Biochemist: The target is a DUF2384 domain-containing protein: MKLCYSFQMPDAALAPSGDQSPMRSLVEARGGCIREAEVVELMRLADVSVVDRWRKNGQIISVQNEAGQWIYPVWQFVRKHRRIMLGIRDCLAELSFENEWEPLIFFLRGTKSLGGHSPLDCLRTGKIEAAIKAARQYSESRTEGTGQAIRD

The starting antibody Fv is: VH: EVQLVESGGGLVQPKGSLKLSCAASGFTFSLSSMNWVRQAPGKGLEWVARIIPKQYNYATYYADSVKDRFTISRDDSQSMLYLQMNNLKTEDTAMYYCVRDIYIFVDDDEVVILIYWGQGTLVTVSA VL: DIQMTQSTSSLSASLGDRVTISCRASQDIDKDLNWYQQKPDGTVKVLIYYADNLQSGVPSRFSGSGSGTDYSLTISNLEQEDIATYFCQQEADNRFTFGGGTKLEIK

This is the structural model for those sequences.
Amino acid sequence: MKLCYSFQMPDAALAPSGDQSPMRSLVEARGGCIREAEVVELMRLADVSVVDRWRKNGQIISVQNEAGQWIYPVWQFVRKHRRIMLGIRDCLAELSFENEWEPLIFFLRGTKSLGGHSPLDCLRTGKIEAAIKAARQYSESRTEGTGQAIRD
Amino acid sequence: EVQLVESGGGLVQPKGSLKLSCAASGFTFSLSSMNWVRQAPGKGLEWVARIIPKQYNYATYYADSVKDRFTISRDDSQSMLYLQMNNLKTEDTAMYYCVRDIYIFVDDDEVVILIYWGQGTLVTVSA
Amino acid sequence: DIQMTQSTSSLSASLGDRVTISCRASQDIDKDLNWYQQKPDGTVKVLIYYADNLQSGVPSRFSGSGSGTDYSLTISNLEQEDIATYFCQQEADNRFTFGGGTKLEIK
């Protein structure tokens, strides 16, 4: 069963590109985000405290909606085996970011060092080391300035 | 470059024991699921055992033909895969391959591919 | 366990031929099936994954099809380098069962 939810990103996280945000479209195309109760159901967890532990330990991507509620990109959860996708935690450990939306943008946006593919595309094709290297490069480019660290 | 080098094969008597090793390099071993696949002389491929990464608690899976006789294990700090083979039988005679798998997604479906194969080490079980 | 049957163990064909190799699962595996090629020197590579997806670097003359219990590998315009043994392999459970293999020879 495919879960699909809409969510609202903060304006500061959206890429300006005319009438539609390409980032909102990318998130929607991957199935959107879900709440902790839906994570529990999807992954057959004991309760929401497991999700809270994953979030606090940096094991999953988590963002807050405009109401301040935690929401979780659904694509990081591998339903067939009830597991977090390999490489998510390792990429998160390498990322330097100031807000919780930056990791989500990192995973979904195409990047030059990956030949235009996103870090998520790399994880989905078993290229975990490439995605981890991209996370390090993302953190390095932040210390060098505002340039084009993330593709528009 | 991915490299998988098996060792520890040889001649052993029925009911004997043997431990195979596989030295891995060129990839992040701790993030990979690892397998043993065997091929008896003149026969087809037979999957033997699988061990998945630490993130998934090193779960192991075995073919029915080797269950309770063989034990797969790994040492992530040395990038080594092992197969402990006990109570060996003549039908265990085969070339044993160390195999790395990867996960690939097709839409929402996770697919496992046995993508990198070593050269193999020969085990002969003979009186 | 899920059993995989390749009813044809050996197949002879001419260069340029179209060849189809069949594989049957003992139960519905919902396209969780891959095809492997083993060259005479023993090297093994994946050709097709998830029944009909072509692996990177594999020539487009290879294709896969099927669903449920019945699957096929097709080689169009057979070439000398296609001399090999072909194996199907299921992954619908946590046990990666291979078929018995089909040895392809060129006349």

Structural biologist: Every structure and binding outcome here is predicted from computer models of the complex, not measured.

Biochemist: Numbering each chain sequentially, the first candidate is heavy-chain Y56H/F105L. What happens?

Structural biologist: Heavy-chain Tyr56 lies against target Arg83 and Leu86 and hydrogen-bonds to the Ile84 backbone. Heavy-chain Phe105 nestles against target Val78, Met85 and Arg124, sharing a backbone hydrogen bond with the arginine. The result is a large predicted loss, with no reliable placement of the antibody. Leucine may underfill the ring's site, though neither swap is isolated.

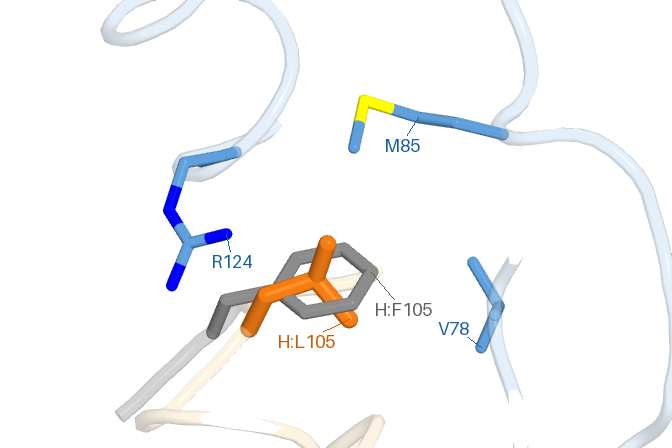
Heavy-chain F105L beside target Val78, Met85 and Arg124, with the old side chain gray, the new one orange and target residues blue. The close-ups each come from a single predicted structure, whose polar contacts are dashed; the text goes by what most predictions agree on, which may be fewer bonds.

Biochemist: What about heavy-chain F105W/D108Q?

Structural biologist: This changes the same ring and another CDR-H3 residue, Asp108, which rests against target Lys2. Again the predicted loss is large and the binding geometry uncertain. Tryptophan may be too bulky, but the glutamine could contribute.

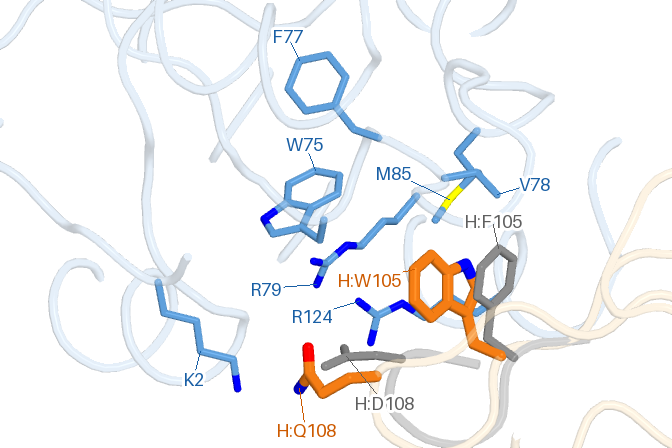
Heavy-chain F105W/D108Q among target residues including Lys2, Val78, Met85 and Arg124.

Biochemist: And heavy-chain F27H/D108N?

Structural biologist: Heavy-chain Phe27 only grazes target Glu129, while Asp108 meets target Lys2. Predicted binding is essentially unchanged, so the start remains the running best. The histidine still grazes Glu129, and the asparagine has no lasting contact, suggesting that the Lys2 contact is dispensable.

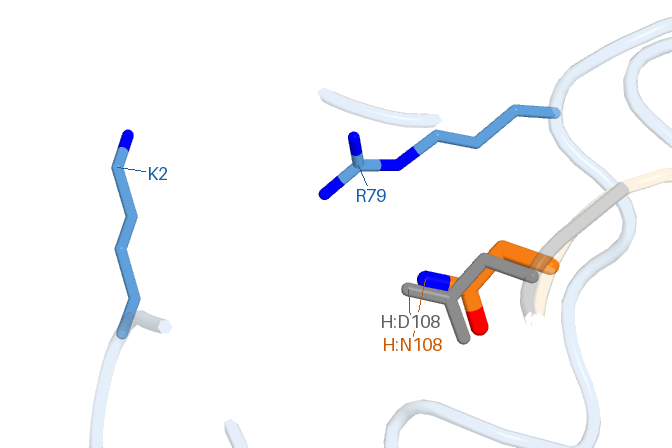
Heavy-chain D108N near target Lys2 and Arg79.

Biochemist: How does heavy-chain I104T/D107P fare?

Structural biologist: In CDR-H3, Ile104 leans on target Thr125, and the Asp107 backbone hydrogen-bonds to target Arg124. A large predicted loss follows, without a dependable model of the complex. Threonine offers less hydrophobic surface, while proline restricts the backbone and removes its amide hydrogen. Either could unsettle this loop.

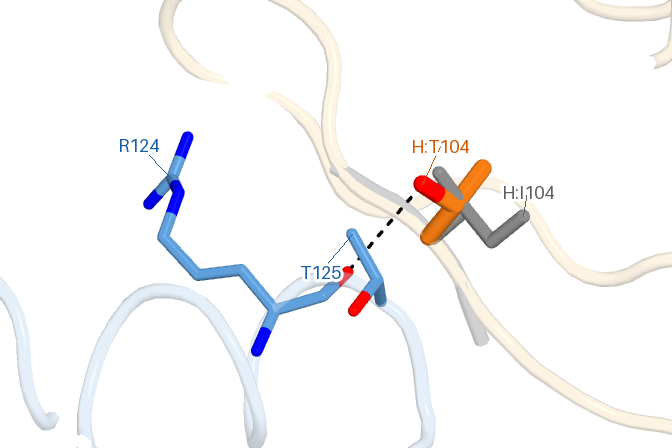
Heavy-chain I104T beside target Arg124 and Thr125.

Biochemist: What comes of heavy-chain L31D/Y56F/F105P with light-chain K31F?

Structural biologist: Heavy-chain Leu31 brushes target Leu86, Asp90, Ile128 and Ile132. The two aromatics make the contacts already described, and light-chain Lys31 has no regular partner. This is a large predicted loss, leaving no trustworthy contacts to inspect. Proline at 105 would remove both a ring and a backbone donor, and aspartate at 31 would put charge near hydrophobic residues, but their effects cannot be separated.

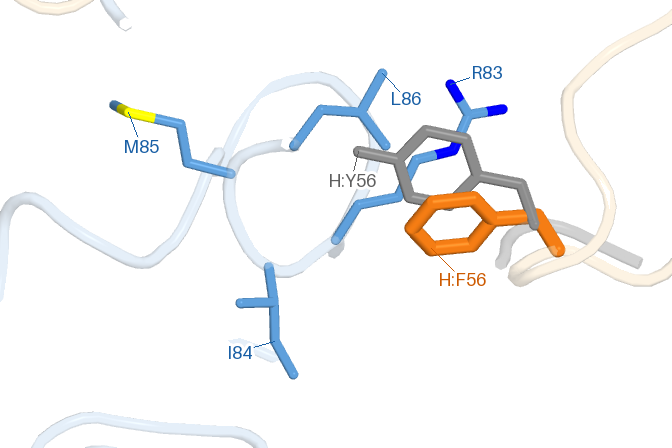
Heavy-chain Y56F, superimposed on the earlier design's pose, with target Arg83, Ile84, Met85 and Leu86.

Biochemist: What about heavy-chain I52L with light-chain N94D?

Structural biologist: Heavy-chain Ile52 just reaches target Arg83, and light-chain Asn94 skims target His81. The pair gives a predicted gain and becomes the running best. The leucine stays peripheral, but the aspartate forms a salt bridge with Arg83, a plausible though unisolated cause. Heavy-chain Leu31 also settles against target Ile128 and Ile132, and heavy-chain Gln55 bonds to the target's Met85 backbone. Hydrogen bonds from heavy-chain Tyr103 and Glu110 to target Gly126 and His81, respectively, drop out.

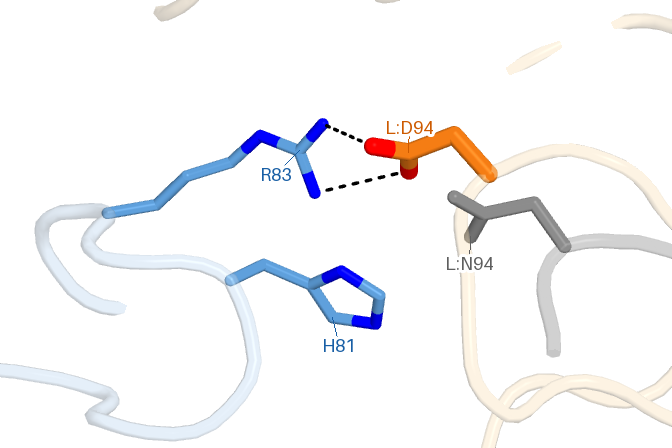
Light-chain N94D beside target His81 and Arg83.

Biochemist: On that background, what does heavy-chain F29L/P53V/V112I/I115P do?

Structural biologist: Of these, only Pro53 in CDR-H2 consistently meets the target, at Leu86. A predicted gain makes this the running best, with all four swaps retained. Heavy-chain Val53 touches Leu86 lightly, the new isoleucine grazes target His81, and the other two still lack steady contacts. The contacts don't explain the gain.

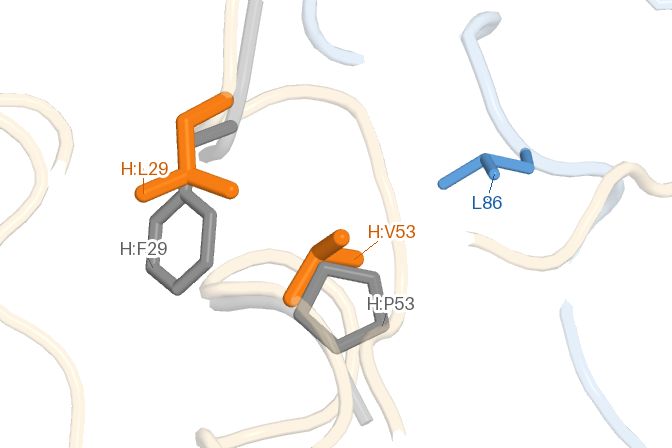
Heavy-chain P53V/F29L with target Leu86.

Biochemist: And heavy-chain L52W alone?

Structural biologist: The leucine sits at the fringe of target Arg83. Replacing it brings a predicted loss, even though tryptophan presses against target His81 and Arg83, and heavy-chain Arg50 no longer sits close to that arginine's like charge. Heavy-chain Gln55 and Tyr56 lose hydrogen bonds to the target backbone at Met85 and Leu86, so the bulky ring may displace the neighboring loop.

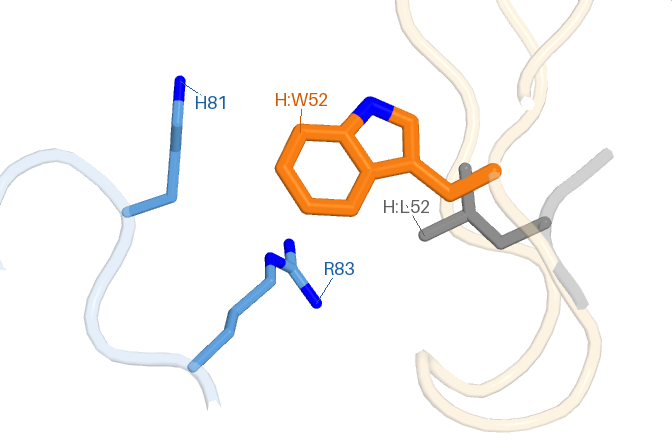
Heavy-chain L52W beside target His81 and Arg83.

Biochemist: How about light-chain A92D?

Structural biologist: This CDR-L3 alanine makes glancing contact with target Lys80 and His81. The swap yields a predicted gain and joins the running best. The aspartate has no stable partner itself, but heavy-chain Glu110 and light-chain Glu91 now hydrogen-bond to His81, and heavy-chain Arg50 no longer crowds target Arg83. Bonds from heavy-chain Gln55 to target Met85 and from the Glu110 backbone to target Lys80 disappear. Extra negative charge probably suits this basic patch.

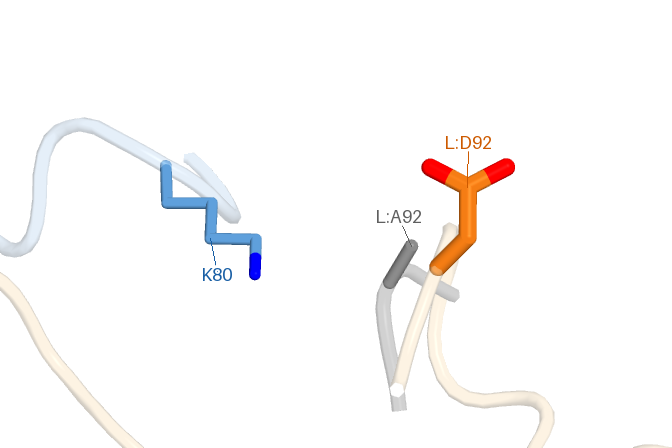
Light-chain A92D near target Lys80.

Biochemist: What does heavy-chain Y56F do by itself?

Structural biologist: The tyrosine now covers target Arg83 and Leu86 and hydrogen-bonds to the Ile84 and Leu86 backbones. The prediction hardly moves, and the tyrosine stays. Phenylalanine keeps the ring contacts without those bonds. Heavy-chain Val53 and Gln55 also ease off Leu86, and heavy-chain Tyr61 loses a hydrogen bond to Arg83. The hydroxyl appears optional here.

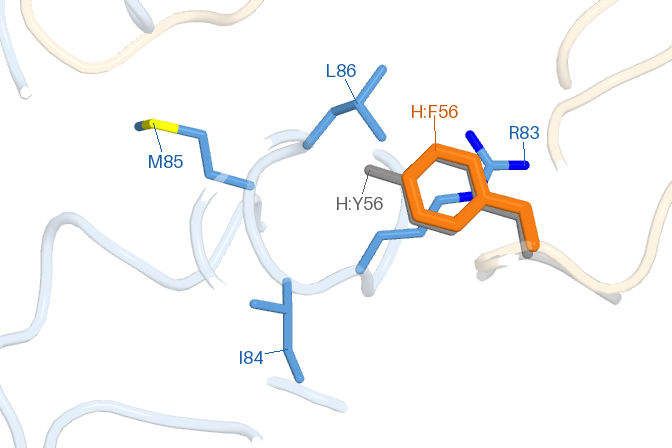
Heavy-chain Y56F with target Arg83, Ile84, Met85 and Leu86.

Biochemist: And heavy-chain L52Y/D108N/D109E with light-chain D32E?

Structural biologist: On the heavy chain, Leu52 brushes target Arg83, Asp108 brushes target Lys2, and Asp109 has no persistent contact. Light-chain Asp32 forms a salt bridge with target Lys80. The candidate shows a predicted loss. The new tyrosine lies against Arg83 and hydrogen-bonds to it, the salt bridge survives, and the light-chain Glu91 backbone gains a bond to Lys80. But heavy-chain Tyr56 loses its bond to target Leu86, as with tryptophan at 52. That bond seems expendable, so its loss may signal crowding, although the other swaps could matter.

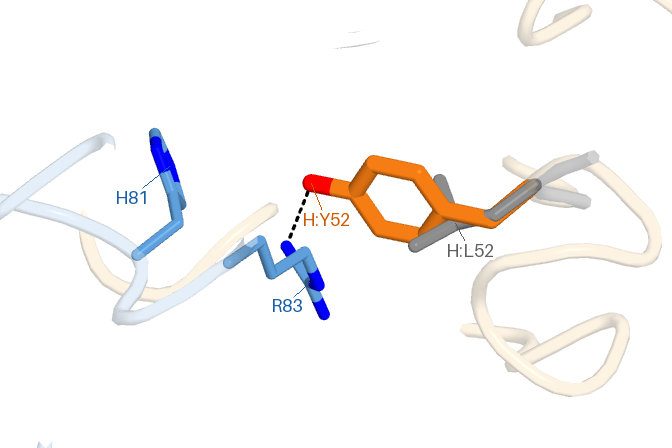
Heavy-chain L52Y beside target His81 and Arg83.

Biochemist: What happens with heavy-chain Y56N?

Structural biologist: This removes the whole ring from target Arg83 and Leu86. Predicted binding stays about level, and the running best is unchanged. Asparagine scarcely reaches either residue, and heavy-chain Val53 and Gln55 loosen from Leu86. Even the ring seems unnecessary on this background, perhaps because other contacts hold the complex together.

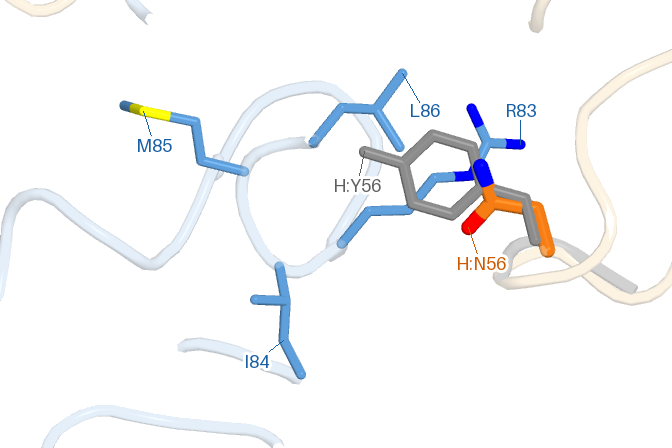
Heavy-chain Y56N with target Arg83, Ile84, Met85 and Leu86.

Biochemist: What about heavy-chain D107Y/D108I with light-chain E91T/D94V?

Structural biologist: Heavy-chain Asp107 bonds through its backbone to target Arg124, and Asp108 skims target Lys2. Light-chain Glu91 pairs with target Lys80 and hydrogen-bonds to His81, while light-chain Asp94 pairs with target Arg83. The outcome is a predicted loss. The backbone bond persists, but both salt bridges vanish, as do the His81 bonds from Glu91 and heavy-chain Glu110. Light-chain Asp92 picks up Lys80, apparently too little to offset removing so much negative charge.

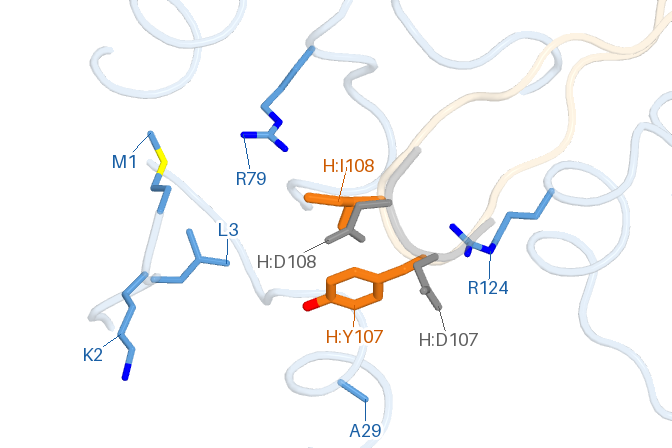
Heavy-chain D107Y/D108I among target residues including Lys2, Arg79 and Arg124.

Biochemist: And heavy-chain I102F?

Structural biologist: The isoleucine lightly touches target Thr125 and Gly126. A loss is predicted. Phenylalanine sits more snugly on Gly126, and target Lys80 gains contacts, but heavy-chain Val53 and Gln55 slip from target Leu86, and heavy-chain Glu110 loses its bond to target His81. The larger side chain may shift the overall fit.

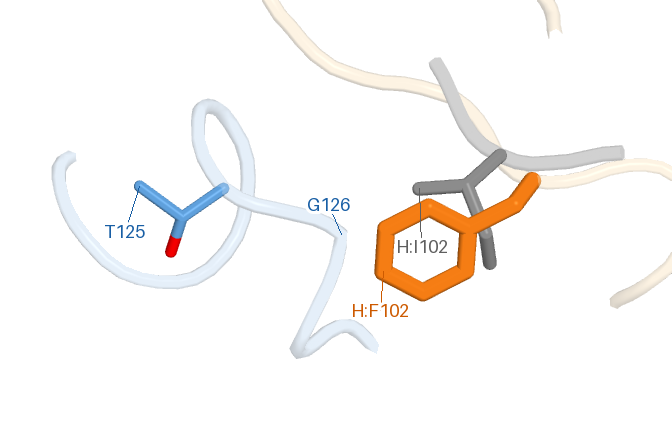
Heavy-chain I102F beside target Thr125 and Gly126.

Biochemist: Which design comes out best overall?

Structural biologist: The one carrying heavy-chain F29L/I52L/P53V/V112I/I115P and light-chain A92D/N94D. It shows a large predicted gain over the start, with a confidently modeled interface.

Its sequence is: VH: EVQLVESGGGLVQPKGSLKLSCAASGFTLSLSSMNWVRQAPGKGLEWVARILVKQYNYATYYADSVKDRFTISRDDSQSMLYLQMNNLKTEDTAMYYCVRDIYIFVDDDEVIILPYWGQGTLVTVSA VL: DIQMTQSTSSLSASLGDRVTISCRASQDIDKDLNWYQQKPDGTVKVLIYYADNLQSGVPSRFSGSGSGTDYSLTISNLEQEDIATYFCQQEDDDRFTFGGGTKLEIK

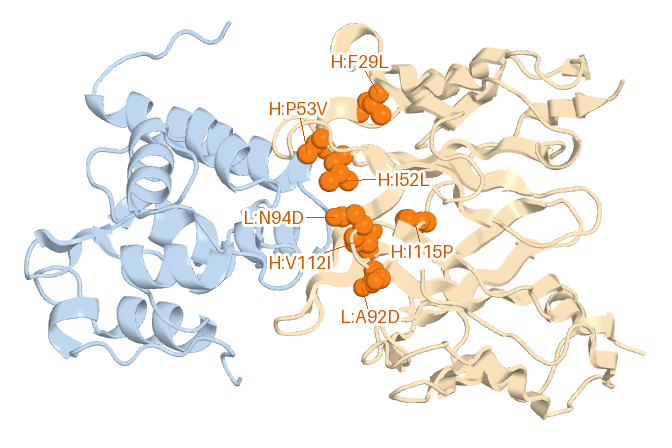
The whole final complex, with the target pale blue, the binder pale orange and side chains that differ from the start as orange spheres.

Biochemist: So what does this target want from a binder?

Structural biologist: The predictions favor acidic side chains at light-chain 32, 91, 92 and 94, around target Lys80, His81 and Arg83, supported by heavy-chain Glu110. They also favor preserving CDR-H3's Phe105 against target Val78, Met85 and Arg124, its Ile104 against target Thr125, and its backbone bonds to target Arg124 and Gly126. Every replacement at 104 or 105 accompanies a large predicted loss, though always alongside other swaps.

Elsewhere, the best model places polar heavy-chain Thr28 at target Glu129, hydrophobic heavy-chain Leu31 at target Ile128 and Ile132, and heavy-chain Val53, Gln55 and Tyr56 around target Leu86, with position 56 tolerating phenylalanine or asparagine. The predictions argue against stripping the light-chain acids, putting proline at heavy-chain 105 or 107, or replacing the aliphatic residues at heavy-chain 52 and 102 with aromatics, where added local contact comes with weaker predicted binding.